The target was a phage repressor protein from Microbacteriaceae.

Target sequence: MTTYQPRLADTLSRMETRSARFNAAVGKQLRAEIAAGGSNITDMARMIGIARSALDNYVTGKRAIPIPIAYKVCESLGIDPHVVVARAEERFATETRHTAAR

Starting nanobody, numbered sequentially along the chain: QVQLQESGGGLVQAGGSLRLSCTASGRDSNIPAMGWFRQAPGKEREFVATVQMIGRRIDYADSVKGRFTISRDNAKNTVYLQMNSLKPEDTAVYYCAASRTIRLRSLDEANYWGQGTQVTVSS

Predicted structure:
Amino acid sequence: MTTYQPRLADTLSRMETRSARFNAAVGKQLRAEIAAGGSNITDMARMIGIARSALDNYVTGKRAIPIPIAYKVCESLGIDPHVVVARAEERFATETRHTAAR
Amino acid sequence: QVQLQESGGGLVQAGGSLRLSCTASGRDSNIPAMGWFRQAPGKEREFVATVQMIGRRIDYADSVKGRFTISRDNAKNTVYLQMNSLKPEDTAVYYCAASRTIRLRSLDEANYWGQGTQVTVSS
Repeated sequence: MTTYQPRLADTLSRMETRSARFNAAVGKQLRAEIAAGGSNITDMARMIGIARSALDNYVTGKRAIPIPIAYKVCESLGIDPHVVVARAEERFATETRHTAAR
Repeated sequence: QVQLQESGGGLVQAGGSLRLSCTASGRDSNIPAMGWFRQAPGKEREFVATVQMIGRRIDYADSVKGRFTISRDNAKNTVYLQMNSLKPEDTAVYYCAASRTIRLRSLDEANYWGQGTQVTVSS
């Protein structure tokens, strides 16, 4: 007789993976918005006062983007953060359907 | 808090040129966009040109494309508007504007305004 009880840490790890994917979707959406606004990573990083490499890591999904940084990018672009979140949710949902359909 | 000071207006004959300047001063020198609007007598204030102060984006109103050139000097927190081939319909008060965002093309996108400088183009 085999009894399996997934550990809380395994469950939390899967939640963190999905939350990390959503955060990456926000970062990637902000990258798209930066380009659409006629800017780029180098100039945006200078505008918001952080290193270019730090912003690049955030908007490529290599590192979780902090909420204050996301807000500063939105502020510089003149875009409501809620609009960016909505577009990021659409990106995340599309990526989830693609993965699930495989 | 940002203050904008324009200069360079005046009277010029049609076909002539003028160069406007606008210097930004105040606590926050990191202004994403600056530009120019104008208001002719009896008309609404309208967009003329904008430049991103960090970056490369420049936009013009269709009515001035090819005749006006906007540029910047970030060391002086200054933008310039070179106005060539001036026409009587360019006669207006020209206002410097600045935005807290990279967007500066409509009146509601301007957060700061200068006092304006008169440009009069005679035929």

All structures and outcomes described here were predicted by computation, and none was measured.

## Mutant 1: three tyrosines

According to the prediction, I54Y and G55Y in the binder's CDR2, with I102Y in CDR3, made it worse at holding the target. Neither this mutant nor the starting design could be placed reliably on the target, so no contact explained the cost of the added aromatic bulk. The starting design remained the baseline, the best design so far.

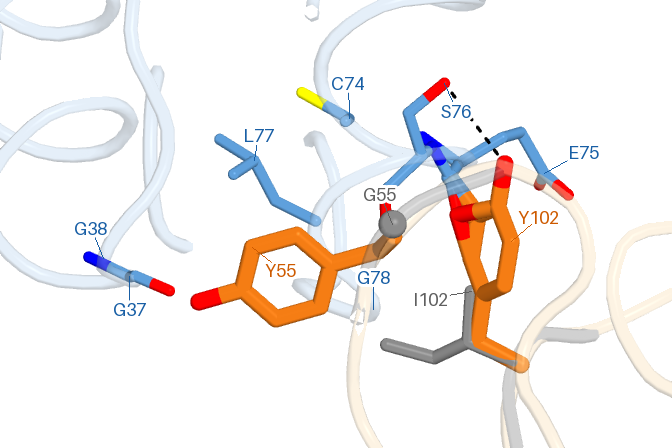
I102Y and G55Y near target G37, G38 and C74 to G78, with old side chains in gray, new ones in orange and target residues in blue. In every panel, a dashed line is a polar contact in that particular model; the discussion ignores those that don't recur across predictions.

## Mutant 2: threonine and lysines

Once G55T and R57K in CDR2 and R100K in CDR3 were in the sequence, predicted affinity was lower. The lysines preserved positive charge, while threonine restricted a flexible backbone position. The binding mode was still unresolved, and the edits were dropped.

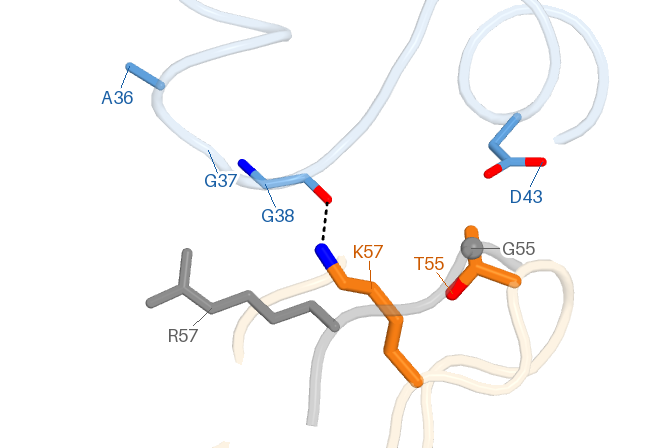
R57K and G55T near target A36, G37, G38 and D43.

## Mutant 3: positions 32 and 54

The mutant with P32V in CDR1 and I54T in CDR2 was modelled to bind less strongly than the baseline. It gave up a rigid proline and made position 54 smaller and more polar, but there were no dependable contacts to show which mattered.

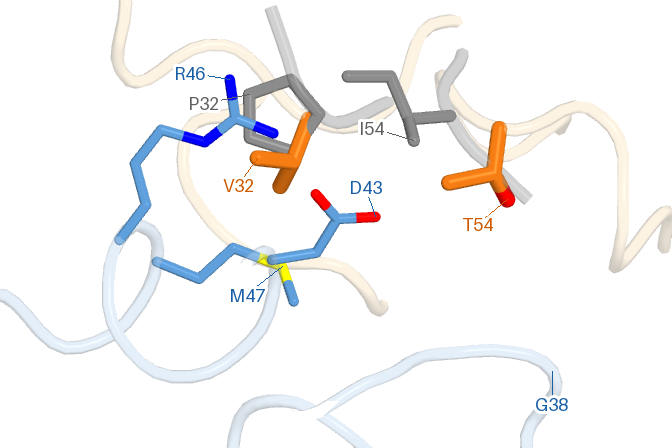
I54T and P32V near target G38, D43, R46 and M47.

## Mutant 4: neighbors in CDR3

I102H and R103Y were predicted to loosen the binder's hold. Aromatic rings replaced an aliphatic side chain and a charged one, and the placement on the target stayed uncertain. Neither edit was kept.

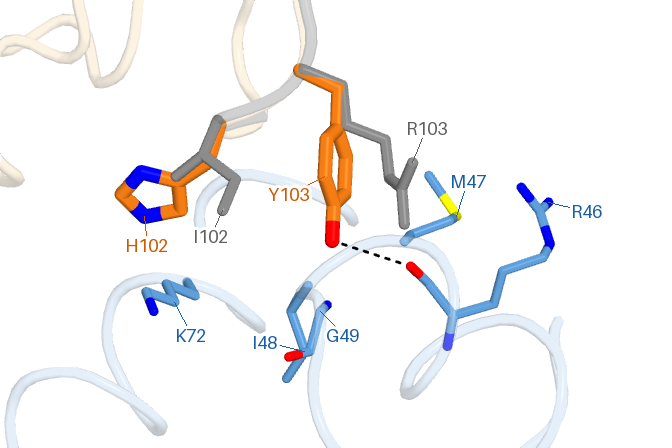
I102H and R103Y near target R46 to G49 and K72.

## Mutant 5: positions 54, 101 and 102

With I54V in CDR2 and T101R and I102N in CDR3, computed affinity fell. Replacing both isoleucines removed hydrophobic surface, a possible cause that could not be checked without a credible model of the complex.

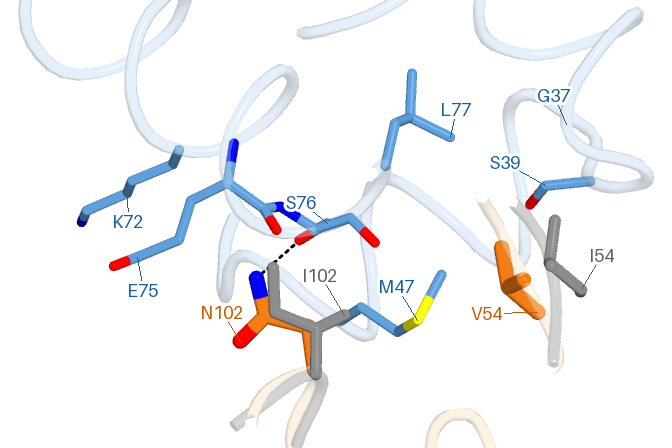
I102N and I54V near target G37, S39, M47 and E75 to L77.

## Mutant 6: shorter side chains

The L107V and E109D mutant was expected to bind about as strongly as the baseline. Both CDR3 edits shortened a side chain while preserving its character. No clear binding mode emerged, and they were set aside.

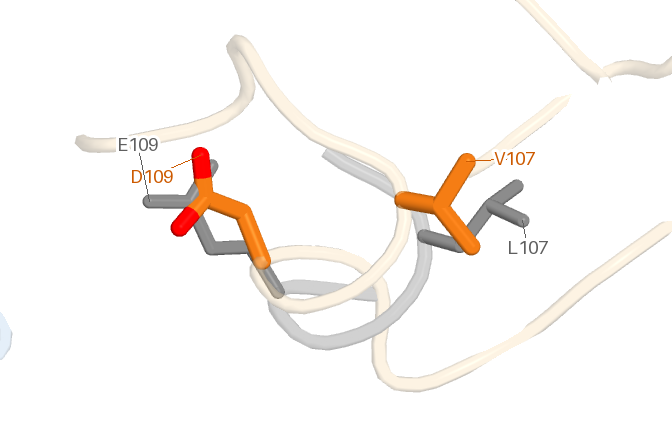
L107V and E109D, with no target residue close enough to be drawn.

## Mutant 7: histidine at 57

According to the prediction, R57H in CDR2 left the binder no better or worse at holding the target. A shorter, mostly neutral ring in place of arginine did not settle the complex, and the baseline stood.

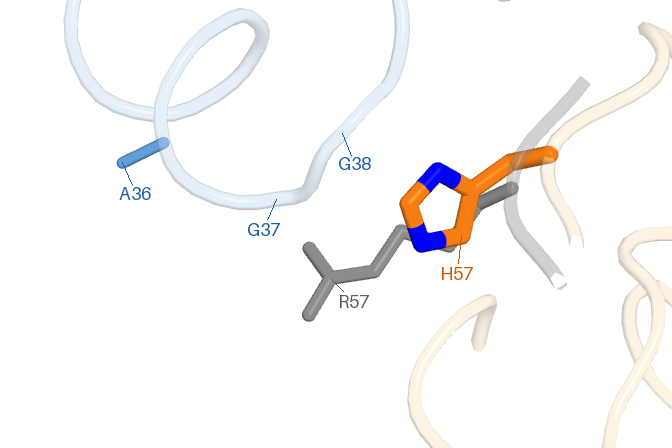
R57H near target A36, G37 and G38.

## Mutant 8: positions 54 and 55

Once I54L and G55K were in CDR2, predicted affinity was lower. One edit moved a side-chain branch, and the other put a long, charged side chain into an already basic loop. The structure was too uncertain to implicate either.

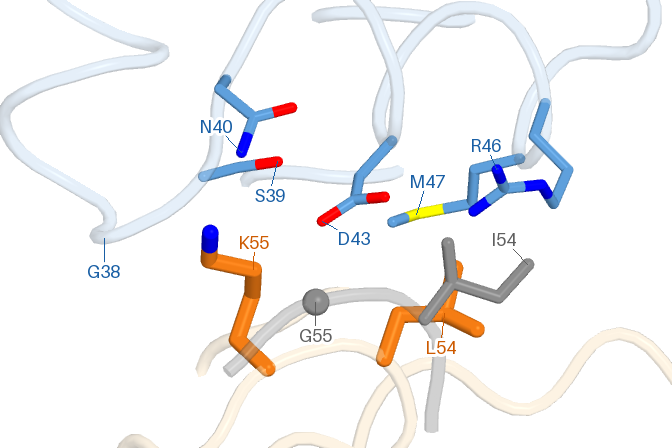
I54L and G55K near target G38 to N40, D43, R46 and M47.

## Mutant 9: serines and methionine

The mutant carrying P32S in CDR1 with G55S and R56M in CDR2 was modelled to bind less strongly than the baseline. It too lacked a reliable position on the target. Every mutant that replaced the binder's G55 had fared worse, though each had carried other edits.

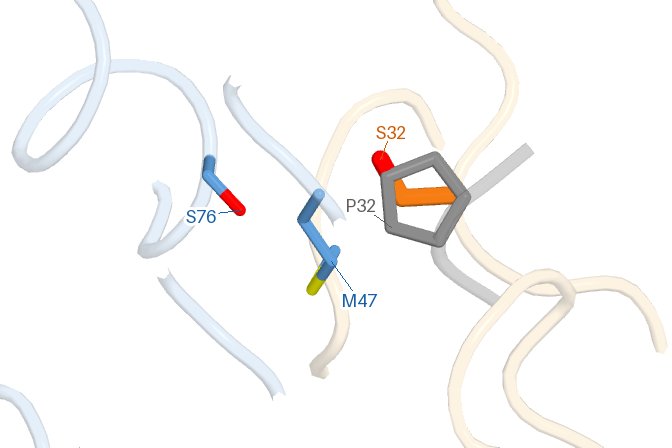
P32S near target M47 and S76.

## Mutant 10: positions 52 and 102

Q52N in CDR2 and I102L in CDR3 weakened the predicted hold. Both were chemically conservative, altering only reach or branching, and no trustworthy contacts accounted for the loss. The starting design was still the baseline.

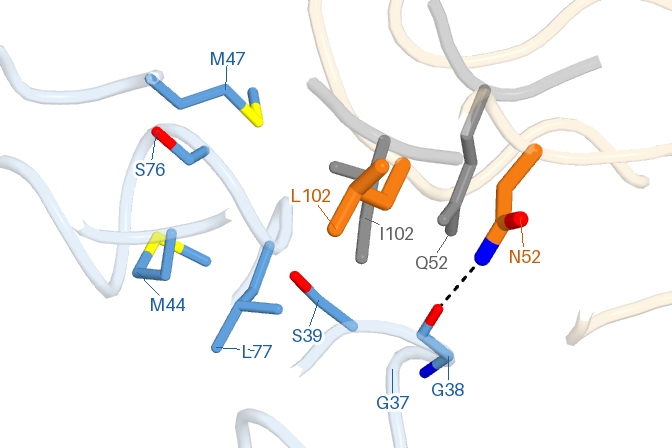
I102L and Q52N near target G37 to S39, M47, S76 and L77.

## Mutant 11: asparagine at 57

With R57N in CDR2, predicted affinity was much higher. The complex now had a well-defined arrangement, although N57 itself only grazed the target's G37 and G38, where a helix gives way to a loop. Elsewhere, the binder's P32 and N30 rested on target M47, and the backbones of its R56 and I54 made hydrogen bonds to target G38 and S39.

Glycines leave the backbone exposed, so a small, neutral amide may have fitted here where arginine and histidine were too bulky. That was an inference, since such slight contact could hardly explain the gain. This mutant became the baseline.

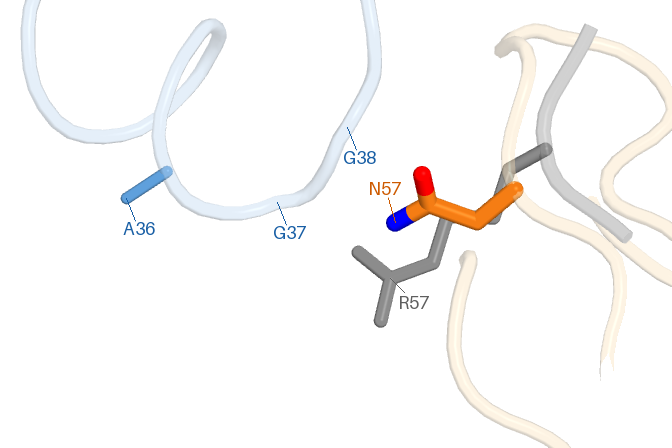
R57N near target A36, G37 and G38.

## Mutant 12: positions 32 and 56

The mutant with P32Y in CDR1 and R56D in CDR2 was predicted to bind more strongly than the baseline. Where proline had only rested on target M47, Y32 lay against both M47 and S76 and made a hydrogen bond to the M47 backbone. D56 lost the backbone bond to target G38 and merely brushed target D43.

The surrounding contacts shifted too. The binder's N57 now sat against G38 and bonded to its backbone, and I54 gained packing on target R46. N30 left M47, while I54 lost its bond to target S39 and I102 its packing there. Tyrosine's wider reach plausibly helped, but the two edits could not be separated. Both were carried forward.

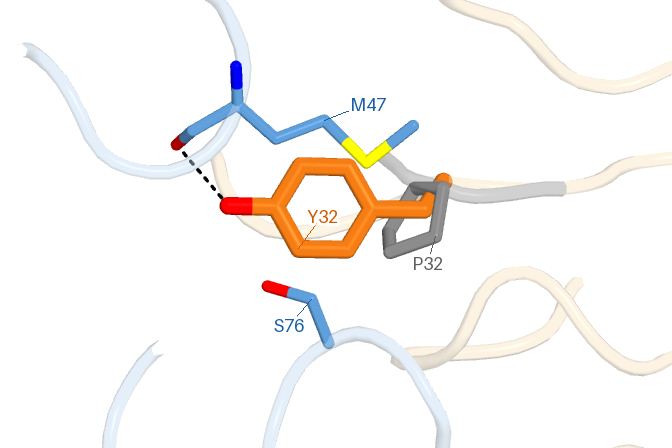
P32Y near target M47 and S76.

## Mutant 13: positions 32 and 52

According to the prediction, Y32S in CDR1 and Q52L in CDR2 made the binder far worse at holding the target. The complex became ill-defined again. Serine lacked the ring that had spanned target M47 and S76, and leucine's side chain could not supply a hydrogen bond like the one from Q52 to the target's G37 backbone. Either loss might have contributed, and both edits were discarded.

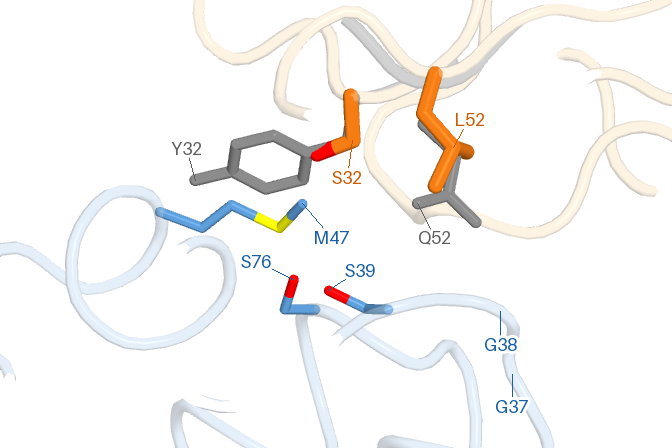
Q52L and Y32S near target G37 to S39, M47 and S76.

## Mutant 14: tryptophan at 52

Once Q52W alone was added to CDR2, computed affinity was lower. The indole ring lay against target G38, S39 and M47, replacing the hydrogen bond to G37. The binder's N57 lost both its bond and its packing at G38, and I102 lost its contact with G37. In this setting, the new surface apparently did not repay what it displaced, and the baseline was unchanged.

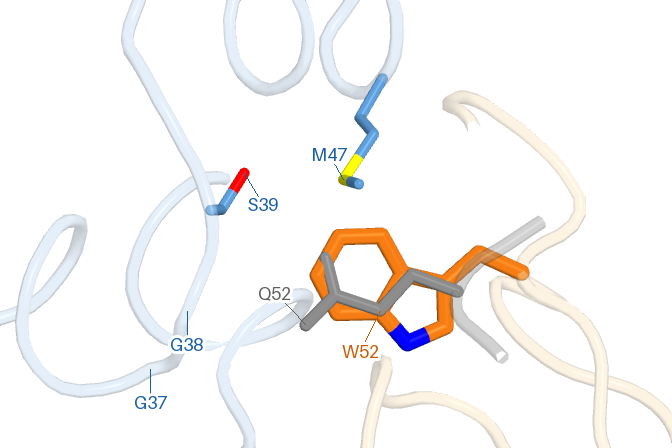
Q52W near target G37, G38, S39 and M47.

## Mutant 15: positions 32, 57 and 111

The mutant combining Y32P in CDR1, N57R in CDR2 and N111D in CDR3 was modelled to bind far less strongly than the baseline. It could no longer be placed reliably. The two reversions removed side chains that had engaged target M47, S76 and G38, whereas N111 had made no lasting contact. Proline had been compatible with a defined complex in mutant 11, so the returning arginine was the likeliest cause, though it was not isolated.

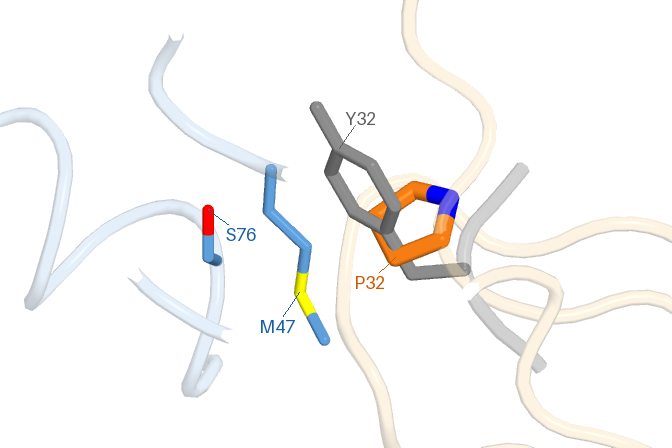
Y32P near target M47 and S76.

## Mutant 16: positions 100 and 102

R100N and I102L, both in CDR3, greatly weakened the predicted hold. The mutant had no dependable binding mode and was dropped. In the baseline, R100 had only skimmed target E75, but I102 had nestled among target G37, M47 and L77, with a backbone-to-backbone hydrogen bond to S76. Isoleucine branches closer to the backbone than leucine, and that shape may have suited the site. Losing a positive charge near E75 could also have mattered.

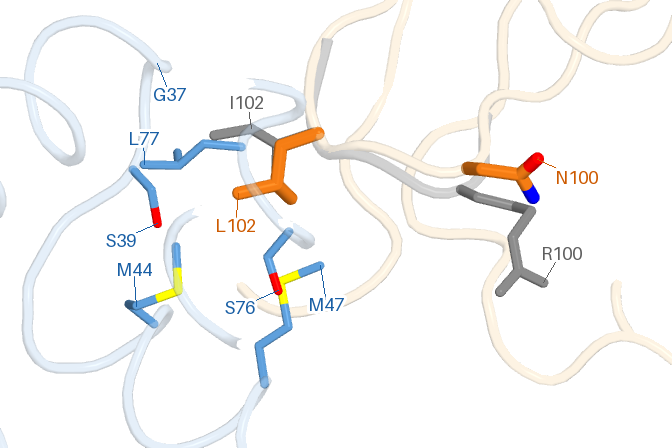
I102L and R100N near target G37, S39, M44, M47, S76 and L77.

## Mutant 17: positions 32, 52 and 101

With Y32N in CDR1, Q52W in CDR2 and T101S in CDR3, predicted affinity was much higher. N32 still lay against target M47 but made its hydrogen bond to S76. W52 gave up the glutamine's bond to target G37 and covered G38 and S39. S101 rested on target S76, where threonine had touched G78, and the binder's R100 formed a salt bridge with target E75.

As in mutant 14, N57 lost its hold on G38 and I102 its contact with G37. Tryptophan had been unfavorable alone, so the gain seemed to depend on one or both of the other edits. Smaller residues at 32 and 101 may have made room for the ring and let CDR3 settle against the helix containing E75 and S76. All three edits entered the baseline.

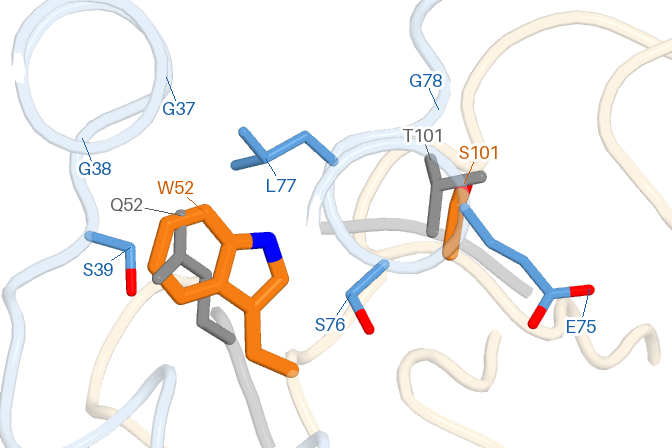
T101S and Q52W near target G37 to S39 and E75 to G78.

## Mutant 18: aspartate at 54

The CDR2 mutant I54D was expected to bind far less strongly than the baseline. Isoleucine had lain along a target helix, against D43, R46 and M47, and with aspartate the complex lost its definition. Although R46 offered a possible charge partner, aspartate probably sacrificed nonpolar packing and brought like charge close to D43. I54 was retained.

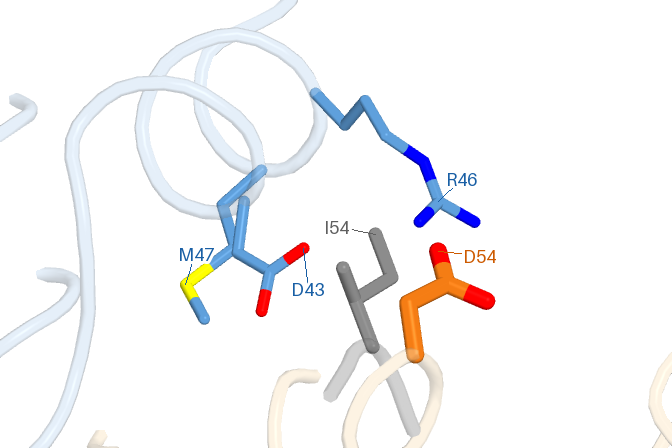
I54D near target D43, R46 and M47.

## Mutant 19: positions 31 and 58

According to the prediction, I31L in CDR1 and I58T in CDR2 made the binder no better or worse at holding the target. Neither position made steady contact before or after, which was consistent with this tolerance. The edits were not adopted.

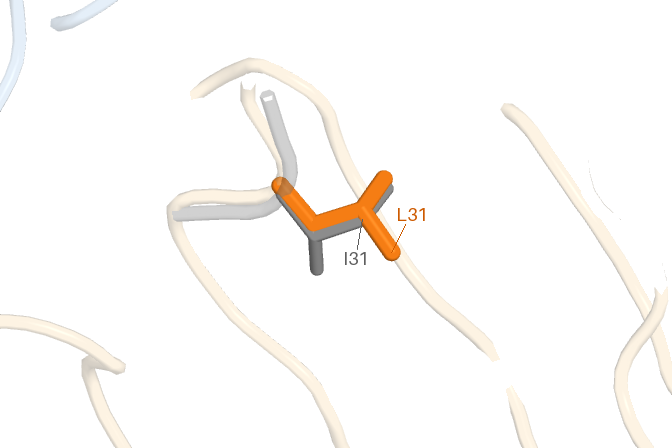
I31L, with no target residue close enough to be drawn.

## What the predictions favored

The best design was mutant 17, carrying P32N, Q52W, R56D, R57N and T101S. It had a confidently modelled interface and was predicted to bind far better than the starting nanobody.

Final sequence: QVQLQESGGGLVQAGGSLRLSCTASGRDSNINAMGWFRQAPGKEREFVATVWMIGDNIDYADSVKGRFTISRDNAKNTVYLQMNSLKPEDTAVYYCAASRSIRLRSLDEANYWGQGTQVTVSS

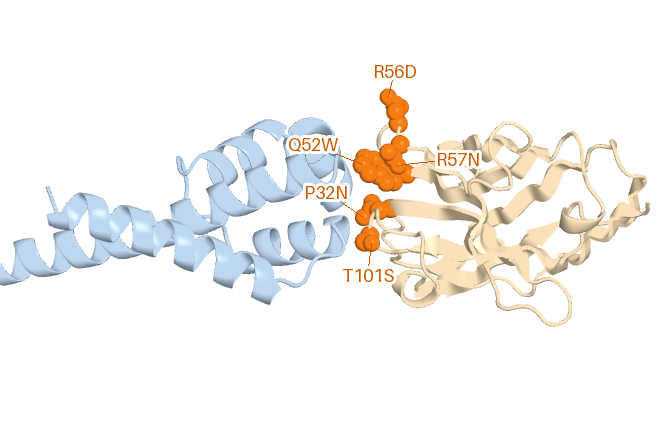
The final complex, with the target in pale blue, the binder in pale orange and side chains that differ from the start as orange spheres.

The predictions favored a binder that gathered around the target's M47. Nonpolar I54 and I102 packed against it, with I54 extending to target D43 and R46, and I102 to L77. In CDR1, N30 bonded to the M47 backbone, while the compact amide of N32 touched M47 and bonded to target S76.

Along target E75 to G78, the favored CDR3 offered a positive charge at 100 for E75, a small serine at 101, a backbone hydrogen bond from I102 to S76, and R103 packed against L77 and G78. The target's G38 and S39 loop accepted a broad ring at binder position 52, but this was favorable only alongside the edits at 32 and 101. At binder position 57, asparagine was preferred to arginine or histidine, even though it made no steady contact in the final complex.

The clearest things to avoid were aspartate at 54 and a return to arginine at 57. Replacing G55 or I102 also accompanied weaker predicted binding every time, although neither was tested alone.